# Mutating a minibinder against a Rieske domain-containing protein

The target was a Rieske domain-containing protein from Bacteroidota.

Target sequence: MKLSNFYLLLLIIFICNCSSNINDSRCNFLLNFDIYYEVNLNLPQYSDLNFISNSVYIPDVGNGGIIIVNSGTGFLAWDASDPNHEILPCSILNINGLEATSSCAQQNSYSLITGQSIGTVLNCALKAYRVESNGNVLIISSF

Starting binder sequence: SEEMKKALKEQIKANQEDIKELLKILLNLQKALKEGKNEEKTKKAIEEVINQAEIAAGYIEQYQEQIQNL

Backbone model:
Amino acid sequence: MKLSNFYLLLLIIFICNCSSNINDSRCNFLLNFDIYYEVNLNLPQYSDLNFISNSVYIPDVGNGGIIIVNSGTGFLAWDASDPNHEILPCSILNINGLEATSSCAQQNSYSLITGQSIGTVLNCALKAYRVESNGNVLIISSF
Amino acid sequence: SEEMKKALKEQIKANQEDIKELLKILLNLQKALKEGKNEEKTKKAIEEVINQAEIAAGYIEQYQEQIQNL
């Protein structure tokens, strides 16, 4: 492969940075709520987020709540509802380290880093939320 | 079909980007381990990140084989 073709492939990957381009009709279980939530990292309930690989669950926002994780390169926020399942109490994902797993019979599991399914290839990745840092406050919002 | 090949190539690219991100996180976890921060939890996170990268690499191999068989 010629070196110039490699740079063109990298540019295509960069342009296809796809948080704004996800429009997969097969991923219709979750609703697109317009969310806004502030997290103060100095409060005890959120202080685990100051450590790499730690996460917190925030209930009653979006479809199944929000999972926030310190990835070491920044903060990531995911809807806690299984994107490949109808919304039920069992489909709220349970955090285990850097993975989140459904209690429903399918036991769908996801990476909290990439949002991709683990073990079984599934149609839908975790629903992502925007995270902005402002001092000690994280602002979580819909895209 | 050409539509199927395009979809598989997009999945390969997505998994390649995932592996790059996982490797950046791995380096930060290794630094945290050397600094003695939360040693046991950091070791567990390192193992999880390595496992997730191996899974993504396995998906790439699977998709490349599917392209060859089209």

All structures and effects on binding were computational predictions, not measurements.

## 1. Q52->F

Binder Q52, on helix 2, hydrogen-bonded to the target's S111 and L98 backbone and touched I118. The Q52->F mutant was predicted to bind far more avidly than the starting design, and became the incumbent, the best design so far.

The pose shifted, and the ring lay against target L98, E99, S111, I113 and I118. Covering this largely hydrophobic patch was probably worth more than the lost hydrogen bonds.

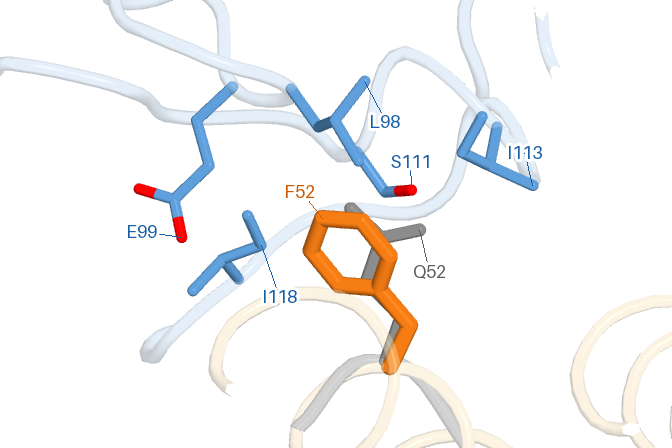
Q52->F, with the old side chain in gray overlaid on the new pose, the new one in orange, and target L98, E99, S111, I113 and I118 in blue. Dashes in these pictures mark polar contacts in a single prediction; the text goes by what most predictions agree on, which may be fewer bonds.

## 2. M4->E and N69->Q

Binder M4 rested against target I22, while binder N69 grazed target N17. The predicted change in binding for M4->E with N69->Q was a large decrease, so the incumbent stayed.

The pose moved, and neither new residue kept a lasting contact. Losing methionine's hydrophobic contact may have mattered, but the mutations were not separated.

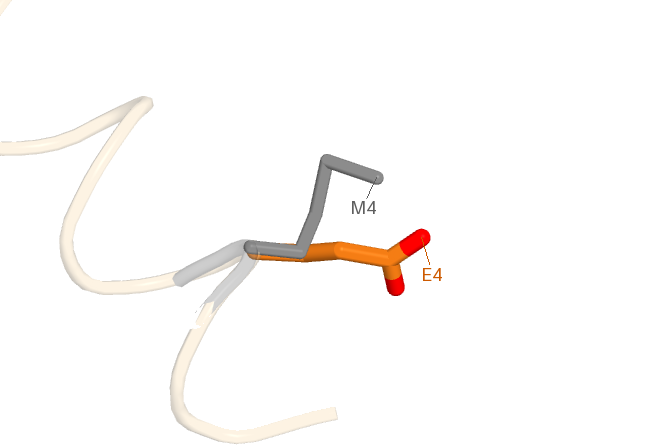
M4->E, with the old binder overlaid on the new pose and no target residue close enough to draw.

## 3. N38->Q and E48->Q

Binder loop residue N38 had no stable contact; E48, on helix 2, touched target G97, L98 and the similarly charged E99. With the incumbent as the baseline, N38->Q plus E48->Q raised predicted affinity, and both were carried forward.

Q38 reached target F51 and hydrogen-bonded to N54. Q48 kept a hydrogen bond to the target's L98 backbone and added one to the N96 backbone. The new contacts and relief of charge repulsion could each have helped.

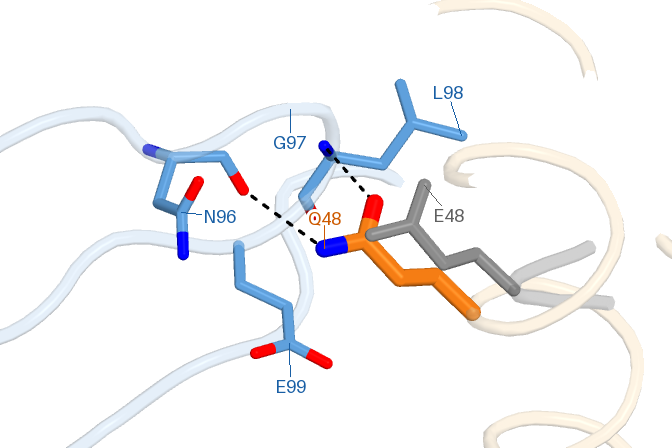
E48->Q beside target N96, G97, L98 and E99.

## 4. E39->P and F52->L

Binder E39 made no lasting contact, whereas F52 covered the target patch around L98 and I113. The mutant with E39->P and F52->L was expected to bind less avidly than the incumbent and was dropped.

Leucine reached only target S111 and I118, and binder L22 and I55 lost contacts too. It was probably too small, although P39, still away from the target, might have disturbed helix 2.

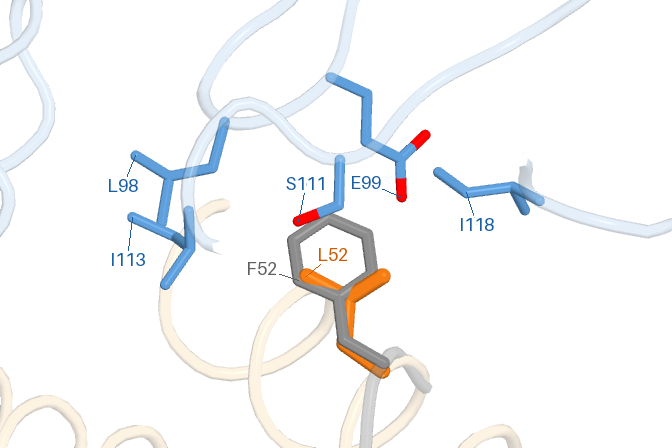
F52->L among target L98, E99, S111, I113 and I118.

## 5. D18->H

Binder D18, on helix 1, leaned on target T114. The computed change in binding for D18->H was negligible, and aspartate stayed.

Histidine kept that contact, and binder N15 gained a hydrogen bond to target Q116. The site apparently did not require a negative charge.

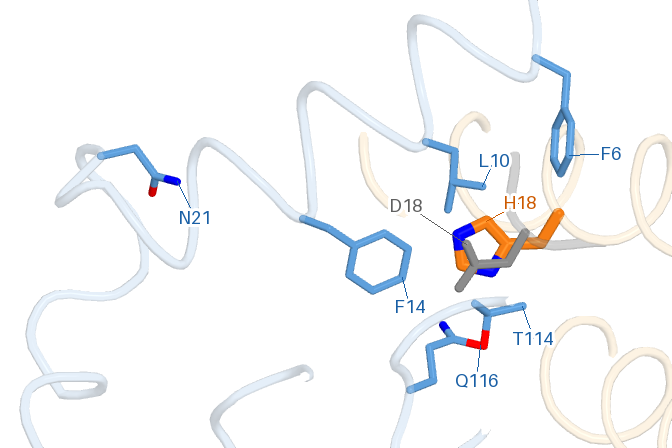
D18->H with target F6, L10, F14, N21, T114 and Q116.

## 6. E10->L and D18->S

Binder E10 had no regular partner, while D18 met target T114. Relative to the incumbent, E10->L plus D18->S kept predicted affinity at baseline, and neither was retained.

In a shifted pose, the new leucine reached target I15, and serine only brushed T114. Either both contacts were minor, or a gain offset a loss.

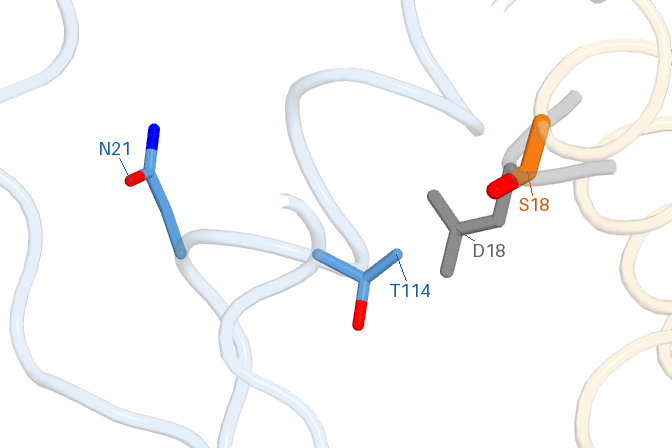
D18->S near target N21 and T114.

## 7. A32->Q

Binder A32, on helix 1, just reached target I52. The A32->Q mutant was predicted to bind much as the incumbent did and was set aside.

Glutamine lay against I52 and hydrogen-bonded to its backbone. That bond may only have repaid the cost of immobilizing a flexible side chain and displacing water.

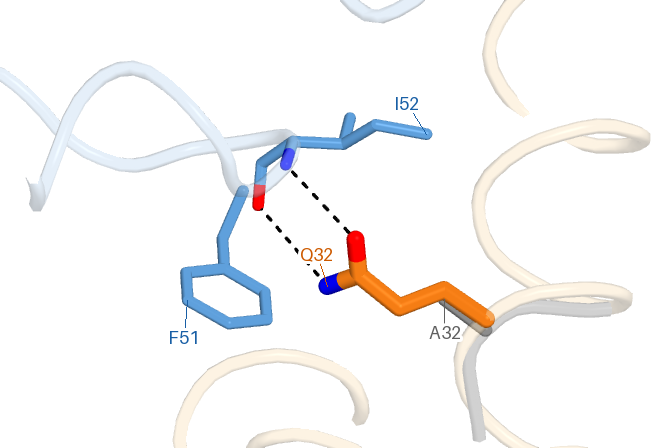
A32->Q beside target F51 and I52.

## 8. I25->L and Q38->F

Binder I25 sat against target S71 and I113, while Q38 engaged target F51 and N54. The predicted change in binding for I25->L with Q38->F was a decrease, and both were discarded.

L25 traded target S71 for I52 as neighboring helix 1 contacts rearranged. F38 still touched F51 but lost the hydrogen bond to N54. Either leucine's different branching or the loop change could have been responsible.

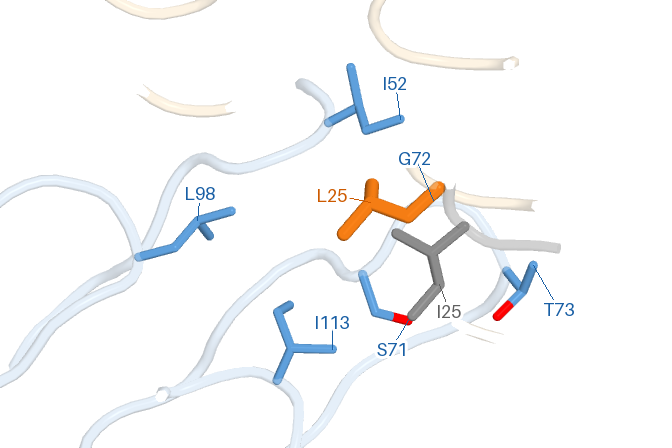
I25->L among target I52, S71, G72, T73, L98 and I113.

## 9. L29->M

Binder L29, on helix 1, made a hydrophobic contact with target I52. Against the incumbent, L29->M lowered predicted affinity, so leucine stayed.

Methionine still met I52, but binder I25 slipped from target I113 toward T73, and binder D18 lost target T114. Leucine's branched shape probably seated the helix better than an unbranched hydrophobic chain.

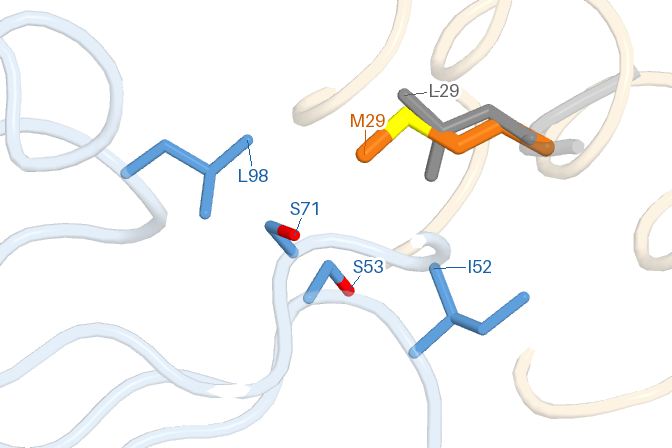
L29->M near target I52, S53, S71 and L98.

## 10. N28->Q and Q38->N

Binder N28 hydrogen-bonded to the backbone of target G72, and Q38 contacted target F51 and N54. The mutant with N28->Q and Q38->N was expected to bind about as avidly as the incumbent, which remained.

Q28 touched G72 without the hydrogen bond, and N38 disengaged. These contacts therefore seemed dispensable, suggesting that E48->Q had supplied most of the gain in mutant 3.

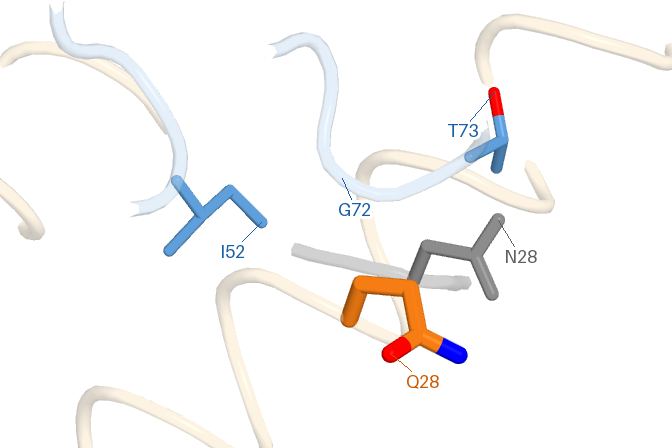
N28->Q beside target I52, G72 and T73.

## 11. L29->A and Q48->E

Binder L29 touched target I52, while Q48 hydrogen-bonded to the target backbone at N96 and L98. The computed change in binding for L29->A with Q48->E was a large decrease, and neither was kept.

The binder could not be placed reliably, leaving its contacts unknown. Plausibly, alanine removed hydrophobic support while glutamate restored repulsion with target E99.

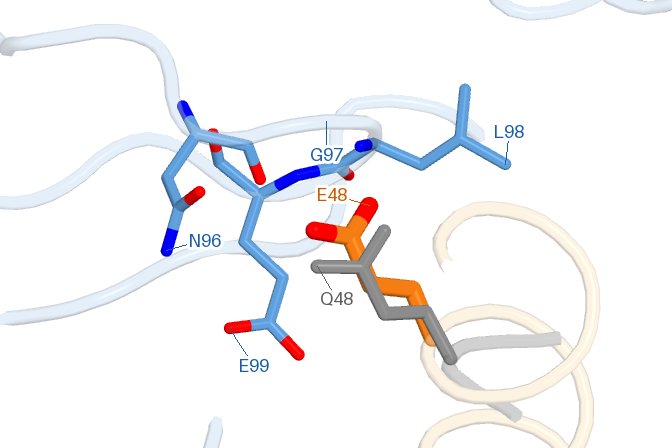
Q48->E, overlaid on the earlier design's pose, with target N96, G97, L98 and E99.

## 12. K44->L and I55->W

On binder helix 2, K44 hydrogen-bonded to target N96, and I55 rested on target I118. With the incumbent as the baseline, K44->L plus I55->W sharply lowered predicted affinity, and both were dropped.

L44 made no stable contact, while W55 still met I118. The lost hydrogen bond, tryptophan's bulk, or both may have caused the fall.

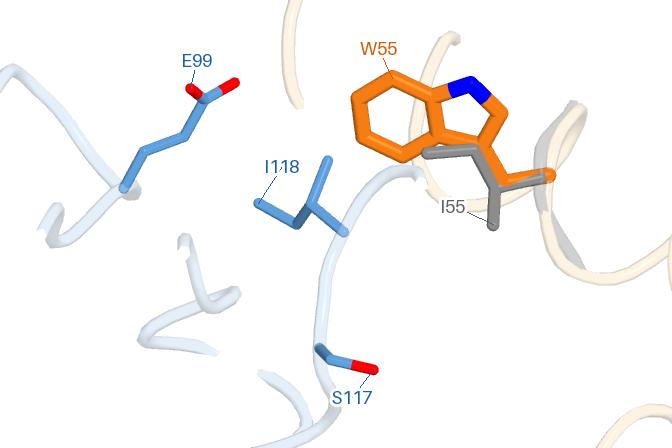
I55->W near target E99, S117 and I118.

## 13. E21->I and Q38->N

Binder E21 hydrogen-bonded to target T73, and Q38 reached target F51 and N54. The mutant with E21->I and Q38->N was predicted to bind less avidly than the incumbent and was discarded.

Neither replacement held on to the target. Because Q38->N had been tolerated in mutant 10, the change at position 21 was the likelier cause.

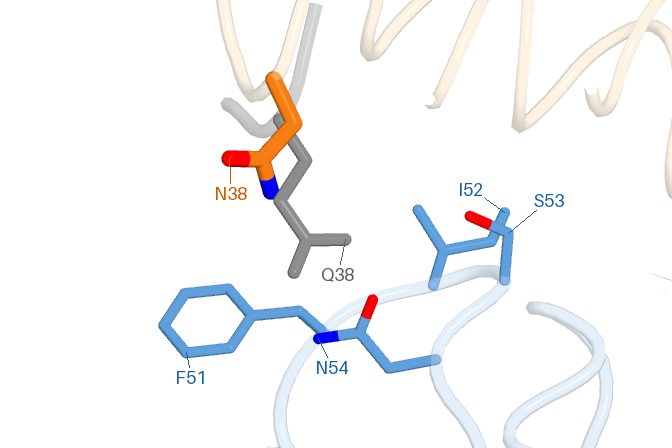
Q38->N with target F51, I52, S53 and N54.

## 14. A32->Q and I55->N

Binder A32 grazed target I52, and binder I55 lay against target I118. The predicted change in binding for A32->Q with I55->N was an increase, making this mutant the incumbent.

Q32 again hydrogen-bonded to I52. N55 kept the I118 contact and hydrogen-bonded to the target backbone at S117 and G119, as binder Y59 now did too. Since A32->Q alone had been neutral, I55->N probably drove the gain, its small amide suiting the loop's exposed backbone.

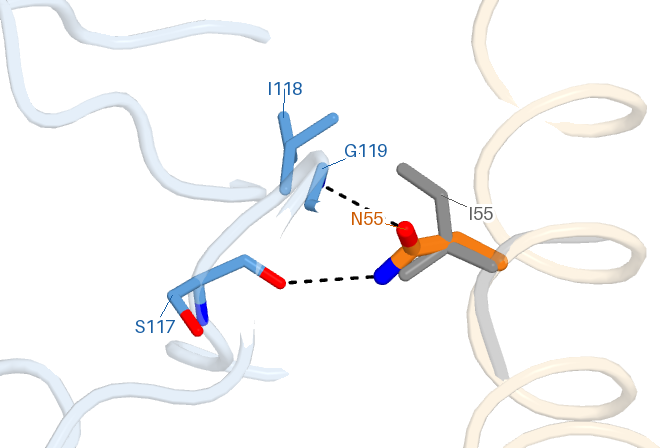
I55->N, with the old binder overlaid on the new pose, beside target S117, I118 and G119.

## 15. Q32->A and Y59->F

Binder Q32 engaged target I52, while Y59 hydrogen-bonded to the target backbone at S117, G119 and T120. Compared with the incumbent, Q32->A plus Y59->F left predicted affinity at baseline, and neither was adopted.

Alanine only skimmed I52, and phenylalanine still lay along the target loop without the hydrogen bonds. The ring apparently mattered more than tyrosine's hydroxyl.

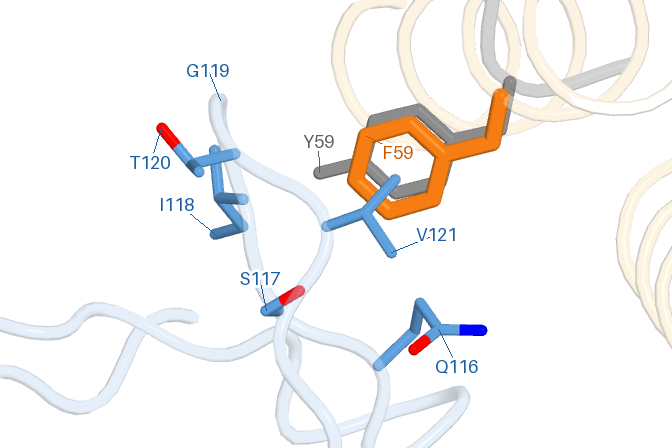
Y59->F along target Q116 through V121.

## 16. K24->E and N28->A

Binder K24 brushed target T73, and N28 hydrogen-bonded to the backbone of target G72. The modelled change in binding for K24->E with N28->A was essentially none, so the incumbent stood.

Both new residues made only glancing contact, and binder E21 lost its hold on T73. This polar region seemed tolerant, so losing the T73 hydrogen bond could not readily explain mutant 13.

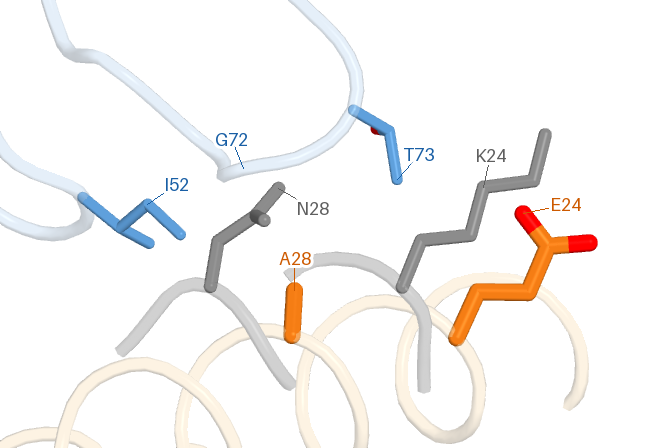
N28->A and K24->E near target I52, G72 and T73.

## 17. E35->A

Binder E35, on helix 1, had no persistent contact with the target. The E35->A mutant was expected to bind much as the incumbent did and was not kept.

Alanine also stayed clear of the interface, which probably explained the result; a new contact between binder Y59 and target S117 made no evident difference.

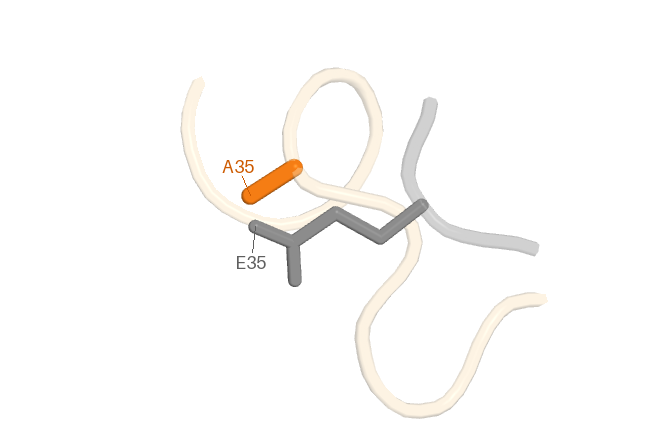
E35->A, with no target residue close enough to draw.

## What the predictions favored

The best design was mutant 14, carrying A32->Q, N38->Q, E48->Q, Q52->F and I55->N. It had a confidently modelled interface and was predicted to bind far better than the start.

Final binder sequence: SEEMKKALKEQIKANQEDIKELLKILLNLQKQLKEGKQEEKTKKAIEQVINFAENAAGYIEQYQEQIQNL

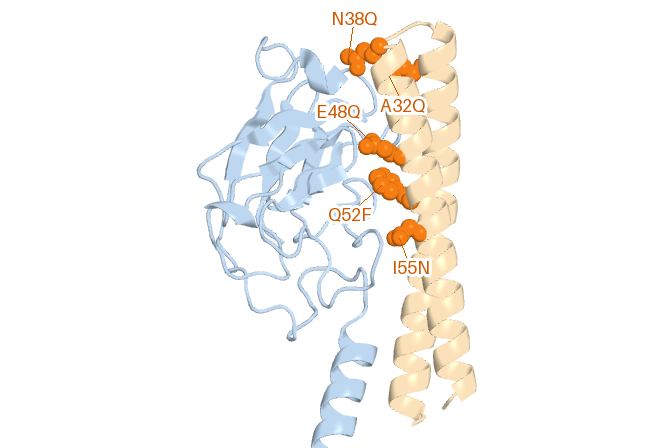
The final complex, with the target in pale blue, the binder in pale orange and side chains that differ from the start as orange spheres.

On binder helix 2, the predictions most clearly favored phenylalanine at 52, covering target L98, I113 and I118. Paired mutations also pointed to neutral amides that bonded to the target backbone: glutamine at 48, facing N96 and L98, and asparagine at 55, facing S117 and G119. Either tyrosine or phenylalanine served at 59.

On helix 1, they favored leucine at 29 against target I52. Keeping binder M4, E21, I25 and, on helix 2, K44 looked prudent, although each was changed only alongside another residue. Binder positions 10, 18, 24, 28, 32 and 35 tolerated the substitutions tried, and extra hydrogen bonds did not reliably improve predicted binding.

The predictions argued against methionine at 29 and, less directly, against alanine there, a negative charge at 48 beside target E99, a smaller side chain at 52 and a bulky one at 55.